# Antibody Fv variants against the desulfoferrodoxin SORL domain

Target, the superoxide reductase-like (SORL) domain of desulfoferrodoxin from Clostridia: MLPSLSALFGVPIEKLLAGNLPTSFLEGNMKKSKYFICPHCGNLTLTTGDASITCCGRSLEPMTAKKAEESEKFHVEVIENDWFLTTDHPMEKENYISFVAFATGDKVQLYKQYPEWDLQLRIPKRGHGTLFWYSTTKGFFYQYL

Starting Fv, with heavy (H:) and light (L:) chains each numbered sequentially: VH: QVQLVQSGAEVKKPGSSVKVSCKASGGTLSDTRVSWVRQAPGQGLEWMGWIRPITGSTNYAQKFQGRVIITADESSNTAYMELNSLKSEDTAVYYCAKKNYELGEPEGRQKFGGGEIWGQGTMVTVSS VL: DIVLTQTPLSLPVSLGDQASISCRSSQSSVGSWGNPRLHWYLQKPGQSPKLLIYKISNRASGVPDRFSGSGSGTDFTLKISRVEAEDLGVYFCSQTNYYRRPTFGAGTKLELK

This is the structural model for those sequences.
Amino acid sequence: MLPSLSALFGVPIEKLLAGNLPTSFLEGNMKKSKYFICPHCGNLTLTTGDASITCCGRSLEPMTAKKAEESEKFHVEVIENDWFLTTDHPMEKENYISFVAFATGDKVQLYKQYPEWDLQLRIPKRGHGTLFWYSTTKGFFYQYL
Amino acid sequence: QVQLVQSGAEVKKPGSSVKVSCKASGGTLSDTRVSWVRQAPGQGLEWMGWIRPITGSTNYAQKFQGRVIITADESSNTAYMELNSLKSEDTAVYYCAKKNYELGEPEGRQKFGGGEIWGQGTMVTVSS
Amino acid sequence: DIVLTQTPLSLPVSLGDQASISCRSSQSSVGSWGNPRLHWYLQKPGQSPKLLIYKISNRASGVPDRFSGSGSGTDFTLKISRVEAEDLGVYFCSQTNYYRRPTFGAGTKLELK
């Protein structure tokens, strides 16, 4: 039981047993997850709360998402019970969206993207939430779905 | 490589309708939007609209709003363009077109192959 | 919709000439992410249009390097360094705007003097 809870919430077992839980754990909202990108290797790390993250010998800071302007938003269509998402952003070797995440209260759906892929995503429509994405040239953005 | 084969030429009376088909072979129609473009004799190219077959969503040029219906049938790998209330000015060659994709990496994903695929065109003549 | 204005509408040449065709858009043909949206097509007599240049300056598959595209903002140019007989036909600039909705210029007919 306790190890399963630790793995599920990403909290060390000793903190769970000690009753010293991070504030984000008590809020229970995956829309408030933290996202980190290593500038050297591009490794993506997602945390459910505050954490110290090191990658390639460097301490990372969580990214702050900018609210997308209307001309920057993903185009959203509904197909059956899914969101179908497209974007005008390039998907080129040195200028692409490296991931898309859709966060709701209890779930984050993460979609790793690659250069030269056409970016078209079909995401299960299970309530409203926040769509996040990272542009390798323009930074971290969000929009509400 | 995908090929787009269109239905044959048609002669129509003013006020009637025409439905042109565009069948993909050697690949899937649904991987990108399918556009319809027409060209009146001696004239330039005129975009009419597109369909995204996977969603069924369409976008029509303002000029054709209310007269054009673009559909797609994924099971037959065919897109259709229907133009209603035909006038003599609608006499033109009608083309379907889509981007050409090829397989890339990681295995199974597709990327733009640097070209487009156009159907051979369908002549529609509207005469009284 | 974005209006594309091509000049000249007719361009008489001799084989071996350099040719230059202009396309001016009514709005920027570069998207909010800096993505180029301007393309060029060639239509030879009796044929479907063929993509020649995409995203301002990228040659489509099989297009010879005597074709080049350039430009920024609202002003774009297609150049042919040495015109060959197979290059004769009508050239169209095209743009994709919001949701990749193309519009076309009126065309430039490249023809022998």

All structures and binding effects were computed rather than measured, and should be read as predictions.

## H:p.Ser57Thr + H:p.Arg109Asn + L:p.Gly31Met

Modeled with the target, this candidate was seemingly a weaker binder than the starting design, which was kept. Originally, H:Ser57 (CDR-H2) hydrogen-bonded to target Glu77, H:Arg109 (CDR-H3) lay against target Trp117, and L:Gly31 (CDR-L1) made no consistent contact. A shorter asparagine might have covered the tryptophan poorly, but the candidate could not be placed reliably.

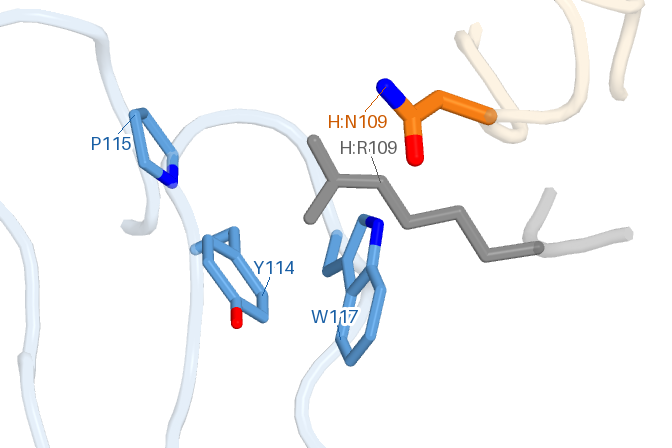
H:p.Arg109Asn overlaid on the earlier pose near target Tyr114 and Trp117, with the old side chain gray, the new orange and the target blue. Dashes in these pictures mark polar contacts in a single prediction; the text counts only contacts that most of the models share.

## H:p.Gln110Val + L:p.Ser32Ala

When these swaps were modeled, the complex was stabilized, and both were carried forward. In CDR-H3, H:Gln110 had only grazed target Trp117 and Asp118, whereas H:Val110 rested against Asp118 and formed a backbone-to-backbone hydrogen bond with it. Valine's preference for extended backbones may have encouraged this pairing. L:Ala32 (CDR-L1) stayed against target Ser71 without the former hydrogen bond. Elsewhere, H:Glu105 and H:Pro106 lost their contacts with target Trp117, and H:Pro106 also left Tyr114.

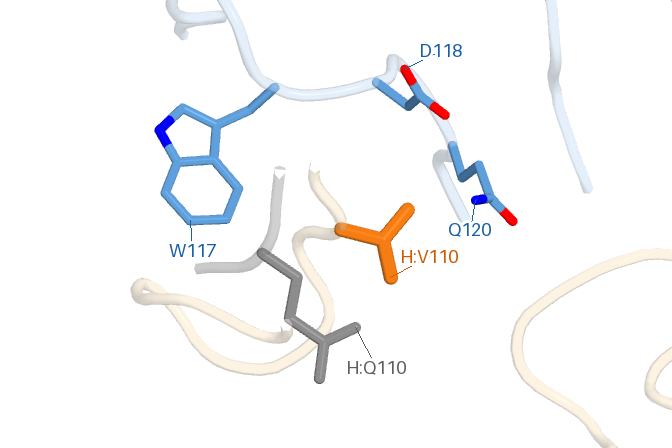
H:p.Gln110Val beside target Trp117, Asp118 and Gln120.

## H:p.Ser57Pro + H:p.Arg109Tyr

The pair modeled here appeared to impair binding and was dropped. H:Ser57 had hydrogen-bonded to target Glu77, and H:Arg109 had covered target Tyr114 and Trp117. No dependable pose emerged. Proline may have strained CDR-H2, or tyrosine may have lacked arginine's flexible reach.

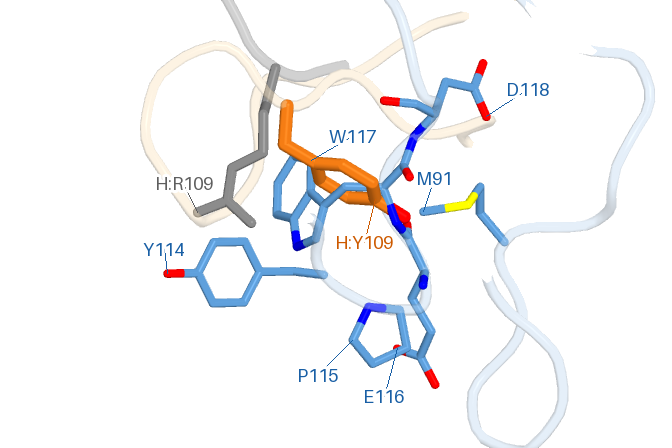
H:p.Arg109Tyr overlaid on the earlier pose near target Tyr114 and Trp117.

## H:p.Leu29Ile + H:p.Asp31Tyr + H:p.Ser57Ala

On assessment, this candidate was predicted to outperform the running best by a wide margin, and replaced it. In CDR-H1, H:Tyr31 hydrogen-bonded through its backbone to target Gln120, which the aspartate had only brushed, while position 29 still made no consistent contact. H:Ala57 exchanged a hydrogen bond to target Glu77 for packing, and H:Tyr101 lost its packing against target Asp118. Removing a negative charge near this acidic surface may have helped, but no swap was isolated.

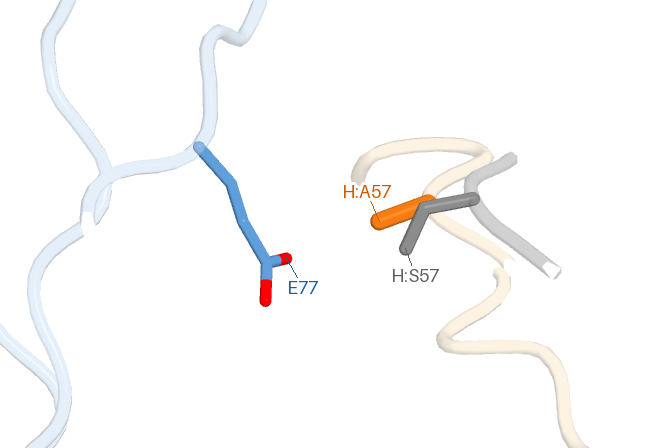
H:p.Ser57Ala beside target Glu77.

## L:p.Tyr98Gly + L:p.Tyr99Lys

Modeled in complex, this CDR-L3 variant seemed no different as a binder and was not adopted. L:Tyr98 had leaned on target Asp88, whereas glycine merely skimmed it and His75. L:Lys99 lost the tyrosine's marginal Asp88 contact, and the bond from H:Tyr31 to target Gln120 disappeared. Neither light-chain ring appeared essential in this background.

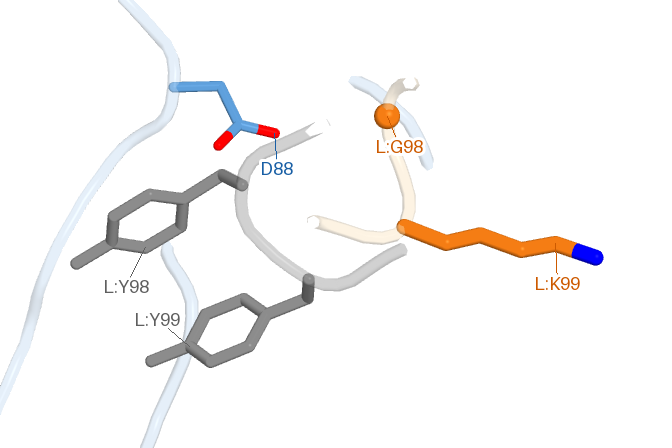
L:p.Tyr98Gly + L:p.Tyr99Lys near target Asp88, with the old binder overlaid on the new pose.

## L:p.Trp33Gln + L:p.Asn35Arg

When these CDR-L1 swaps were modeled, the complex was greatly destabilized, and both were discarded. L:Trp33 had nestled among target Glu72, Asp88, His89, Lys138 and Phe141. L:Asn35 had hydrogen-bonded to the target Asp88 backbone and touched Pro90. The new pose was uncertain, but glutamine plausibly could not replace the broad indole surface, and arginine may have been too long for the backbone bond.

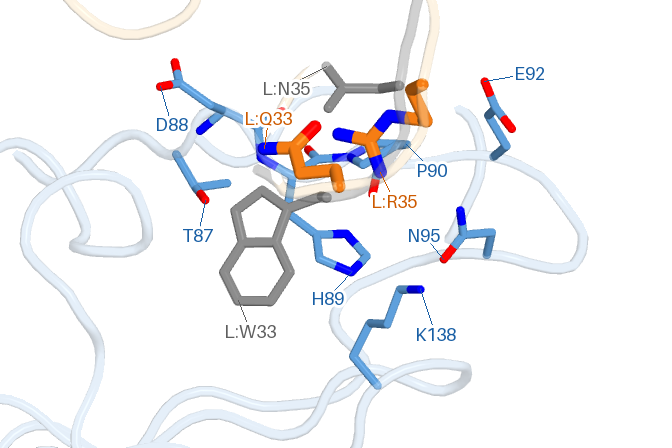
L:p.Trp33Gln + L:p.Asn35Arg overlaid on the earlier pose near target Asp88, His89, Pro90 and Lys138.

## H:p.Arg52Ser + H:p.Ile54Phe + H:p.Glu102Asp

The combination modeled here appeared to impair binding severely and was rejected. In CDR-H2, H:Arg52 had formed a salt bridge with target Glu77 and, with H:Ile54, contacted target Phe84. The pose shifted: H:Ser52 bonded to target Gln120, H:Thr55 left Glu77, and CDR-H1 gained contacts with target Trp117 and Asp118. Neither H:Phe54 nor H:Asp102 (CDR-H3), whose predecessor had grazed Trp117, held a contact. Losing the charge pair may have unmoored CDR-H2.

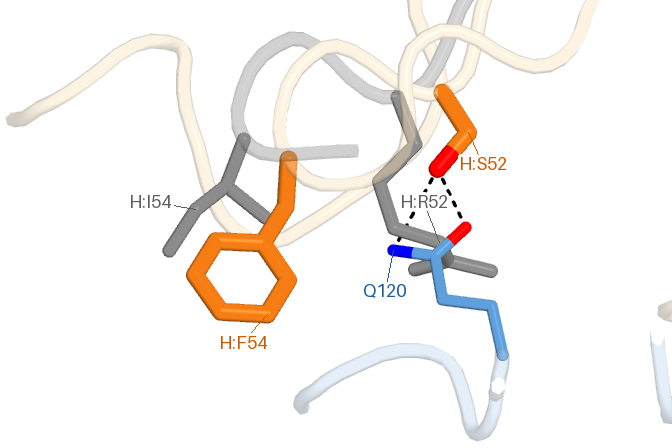
H:p.Arg52Ser + H:p.Ile54Phe near target Gln120, with the old binder overlaid on the new pose.

## H:p.Leu103Phe + L:p.Tyr98Ser

Once assessed, this candidate was predicted to perform like the running best, which stood. H:Phe103 (CDR-H3), like the leucine, only skimmed target Trp117, so the added ring apparently found little to engage. L:Ser98 replaced packing against target Asp88 with glancing contacts there and at His75.

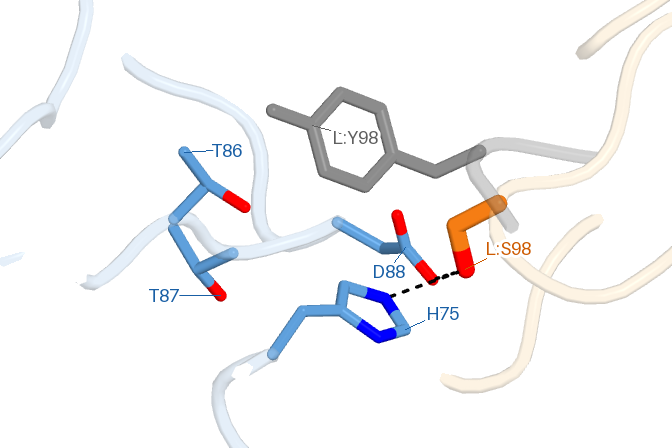
L:p.Tyr98Ser near target His75, Thr86 and Asp88.

## H:p.Ile54Leu + H:p.Thr55Gln

Modeled with the target, this CDR-H2 variant was seemingly a much weaker binder and was set aside. H:Leu54 lost the isoleucine's contact with target Phe84. H:Thr55 had hydrogen-bonded to target Glu77 and fitted against Glu77, Ile79 and Phe84, but glutamine retained only Phe84. H:Ala57 also left Glu77, and H:Tyr31 lost its bond to target Gln120. These target strands may suit compact, beta-branched side chains.

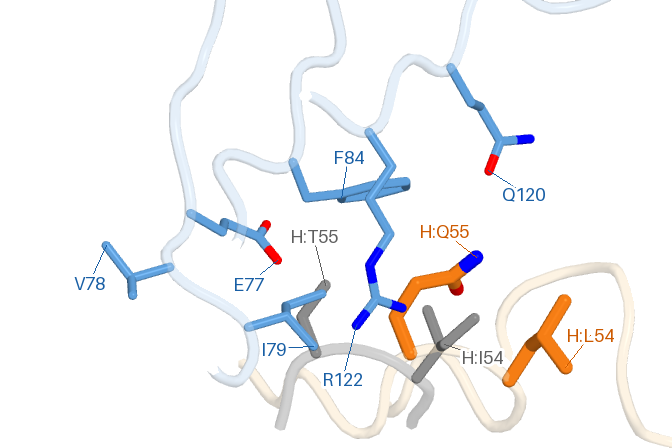
H:p.Ile54Leu + H:p.Thr55Gln beside target Glu77, Ile79 and Phe84.

## H:p.Ile54Met + L:p.Trp33Asp

When this pair was modeled, the complex was strongly destabilized, and neither swap was kept. H:Ile54 had met target Phe84, and L:Trp33 had occupied the patch around target His89. No trustworthy pose resulted. Aspartate probably sacrificed packing while bringing negative charge near target Glu72 and Asp88, although methionine could also have contributed.

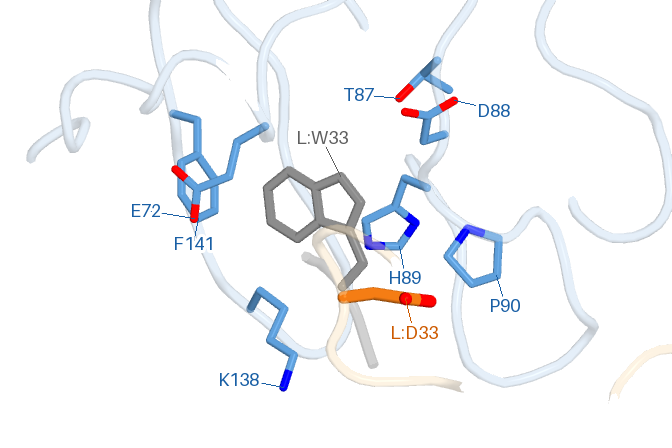
L:p.Trp33Asp overlaid on the earlier pose near target Glu72, Asp88, His89 and Phe141.

## H:p.Tyr101Asn + H:p.Leu103Phe

The CDR-H3 swaps modeled here appeared to impair binding greatly and were dropped. Neither residue at position 101 consistently touched the target, and position 103 lost only a faint contact with target Trp117, so their own contacts explained little. Elsewhere, H:Lys99 gained a salt bridge to target Asp118, but H:Tyr31, H:Ala57 and H:Val110 each lost an interaction. Because H:Phe103 had been tolerated earlier, H:Tyr101 may have supported the loop's shape.

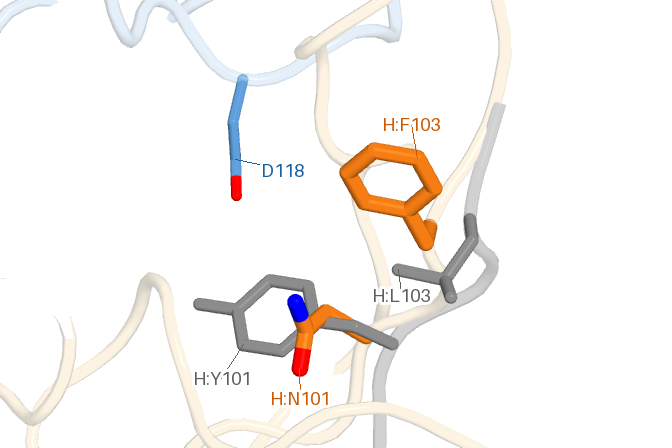
H:p.Tyr101Asn + H:p.Leu103Phe near target Asp118.

## H:p.Arg33Leu + H:p.Gly104Asn

On assessment, this candidate was predicted to outperform the running best, and both swaps were carried forward. H:Asn104 (CDR-H3) settled against target Trp117, which glycine had scarcely reached, and L:Tyr98 gained packing against target Glu70. Neither H:Arg33 nor H:Leu33 (CDR-H1) made consistent contact. Fuller coverage of the tryptophan may have helped, though an indirect effect of leucine remained possible.

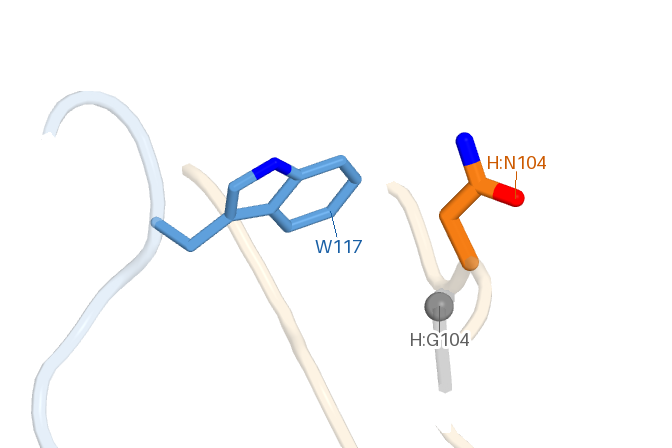
H:p.Gly104Asn beside target Trp117.

## H:p.Phe112Lys + H:p.Gly114Pro

Modeled in complex, this CDR-H3 variant seemed no different as a binder and was not retained. H:Phe112 had brushed target Asp118, whereas lysine lay against it and hydrogen-bonded through its own backbone. H:Val110 lost its packing there, perhaps offsetting the gain. H:Pro114, like the glycine, held no contact.

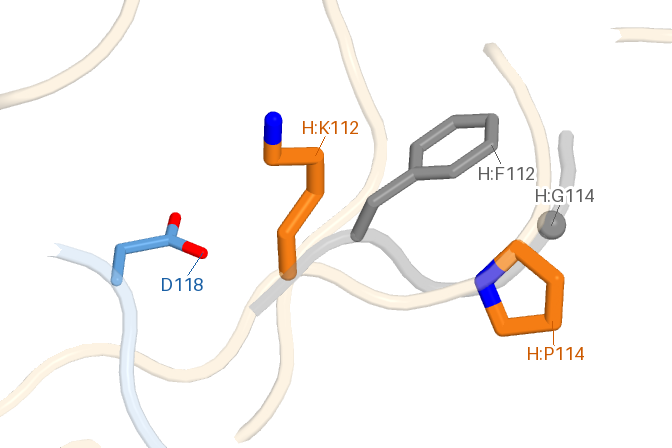
H:p.Phe112Lys + H:p.Gly114Pro near target Asp118.

## H:p.Glu107Ile + L:p.Val30Leu + L:p.Gly31Asn

When these swaps were modeled, the complex was destabilized, and the running best stood. None of these CDR-H3 and CDR-L1 positions had held a contact, and only L:Asn31 acquired one, hydrogen-bonding to the target Asp88 backbone. H:Thr55 gained packing against target Ile79, while L:Tyr98 lost its packing against target Glu70. The contacts did not clearly explain the decline.

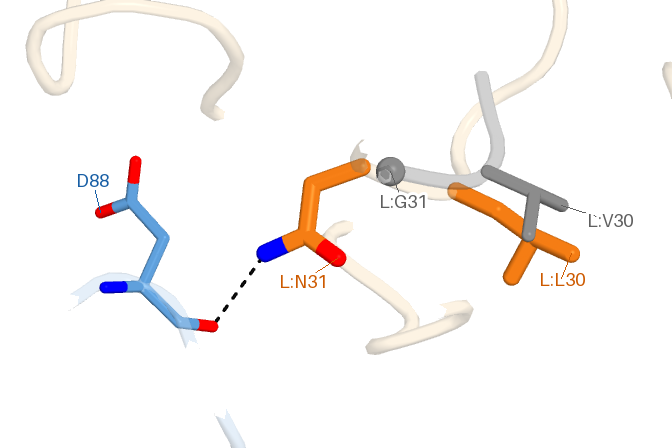
L:p.Val30Leu + L:p.Gly31Asn near target Asp88.

## L:p.Ala32Arg + L:p.Arg37Lys + L:p.Tyr98Phe

The combination modeled here appeared to impair binding severely and was rejected. In the running best, L:Ala32 touched target Ser71, and L:Arg37 (CDR-L1) formed a salt bridge with target Asp88. L:Tyr98 by now hydrogen-bonded to the backbones of target Glu70 and Lys73, which phenylalanine's side chain could not do. Without a reliable pose, the missing hydroxyl, crowding at Ser71 and altered salt-bridge geometry all remained possible causes.

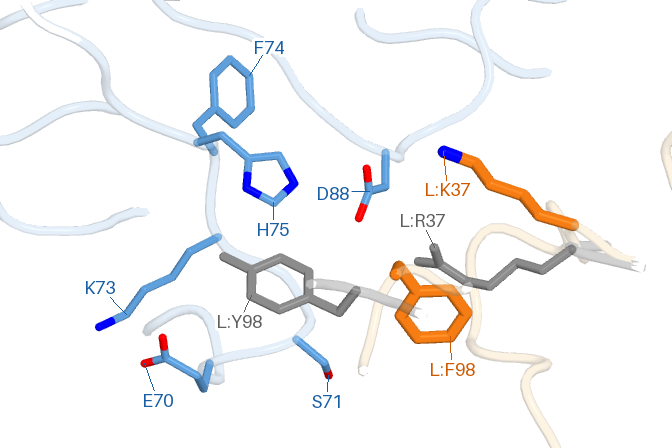
L:p.Arg37Lys + L:p.Tyr98Phe overlaid on the earlier pose near target Glu70, Lys73, His75 and Asp88.

## Overall best design

The best design carried H:p.Leu29Ile + H:p.Asp31Tyr + H:p.Arg33Leu + H:p.Ser57Ala + H:p.Gly104Asn + H:p.Gln110Val + L:p.Ser32Ala. It was predicted to bind far better than the starting Fv, with moderate confidence in its interface.

Final sequence: VH: QVQLVQSGAEVKKPGSSVKVSCKASGGTISYTLVSWVRQAPGQGLEWMGWIRPITGATNYAQKFQGRVIITADESSNTAYMELNSLKSEDTAVYYCAKKNYELNEPEGRVKFGGGEIWGQGTMVTVSS VL: DIVLTQTPLSLPVSLGDQASISCRSSQSSVGAWGNPRLHWYLQKPGQSPKLLIYKISNRASGVPDRFSGSGSGTDFTLKISRVEAEDLGVYFCSQTNYYRRPTFGAGTKLELK

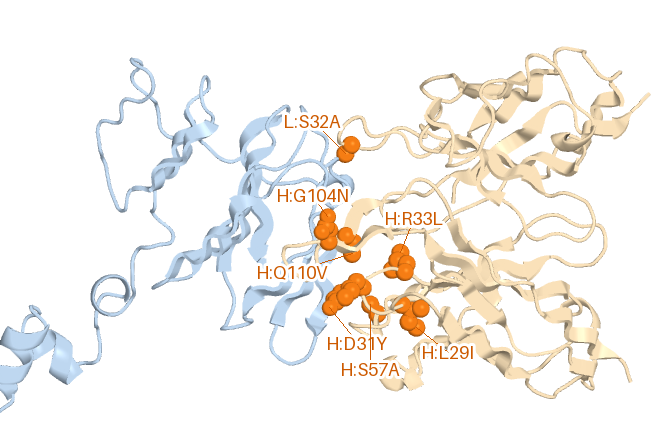
The final complex, with the target pale blue, the binder pale orange and side chains differing from the start as orange spheres.

## What the predictions favored

Because swaps came in groups, preferences at single positions remained inferences. In the light chain, the predictions favored a large aromatic at L:Trp33, with L:Asn35 bonding to the backbone of target Asp88 and L:Arg37 and L:Arg100 pairing with its charge. A small residue suited L:Ala32. L:Tyr98, replaceable earlier, ultimately offered its ring and hydroxyl to the target stretch from Glu70 to His75.

In the heavy chain, they favored positive H:Arg52, beta-branched H:Ile54 and H:Thr55, and small H:Ala57 against target Glu77, Ile79 and Phe84. H:Asn104 and the long H:Arg109 covered target Trp117, while H:Val110 paired with the backbone of target Asp118.

The predictions disfavored candidates that put smaller polar residues at L:Trp33, disturbed H:Arg52, H:Ile54 or H:Thr55, or replaced H:Arg109 or H:Tyr101. Conservative-looking swaps were not reliably safe, and an extra hydrogen bond did not guarantee better predicted binding.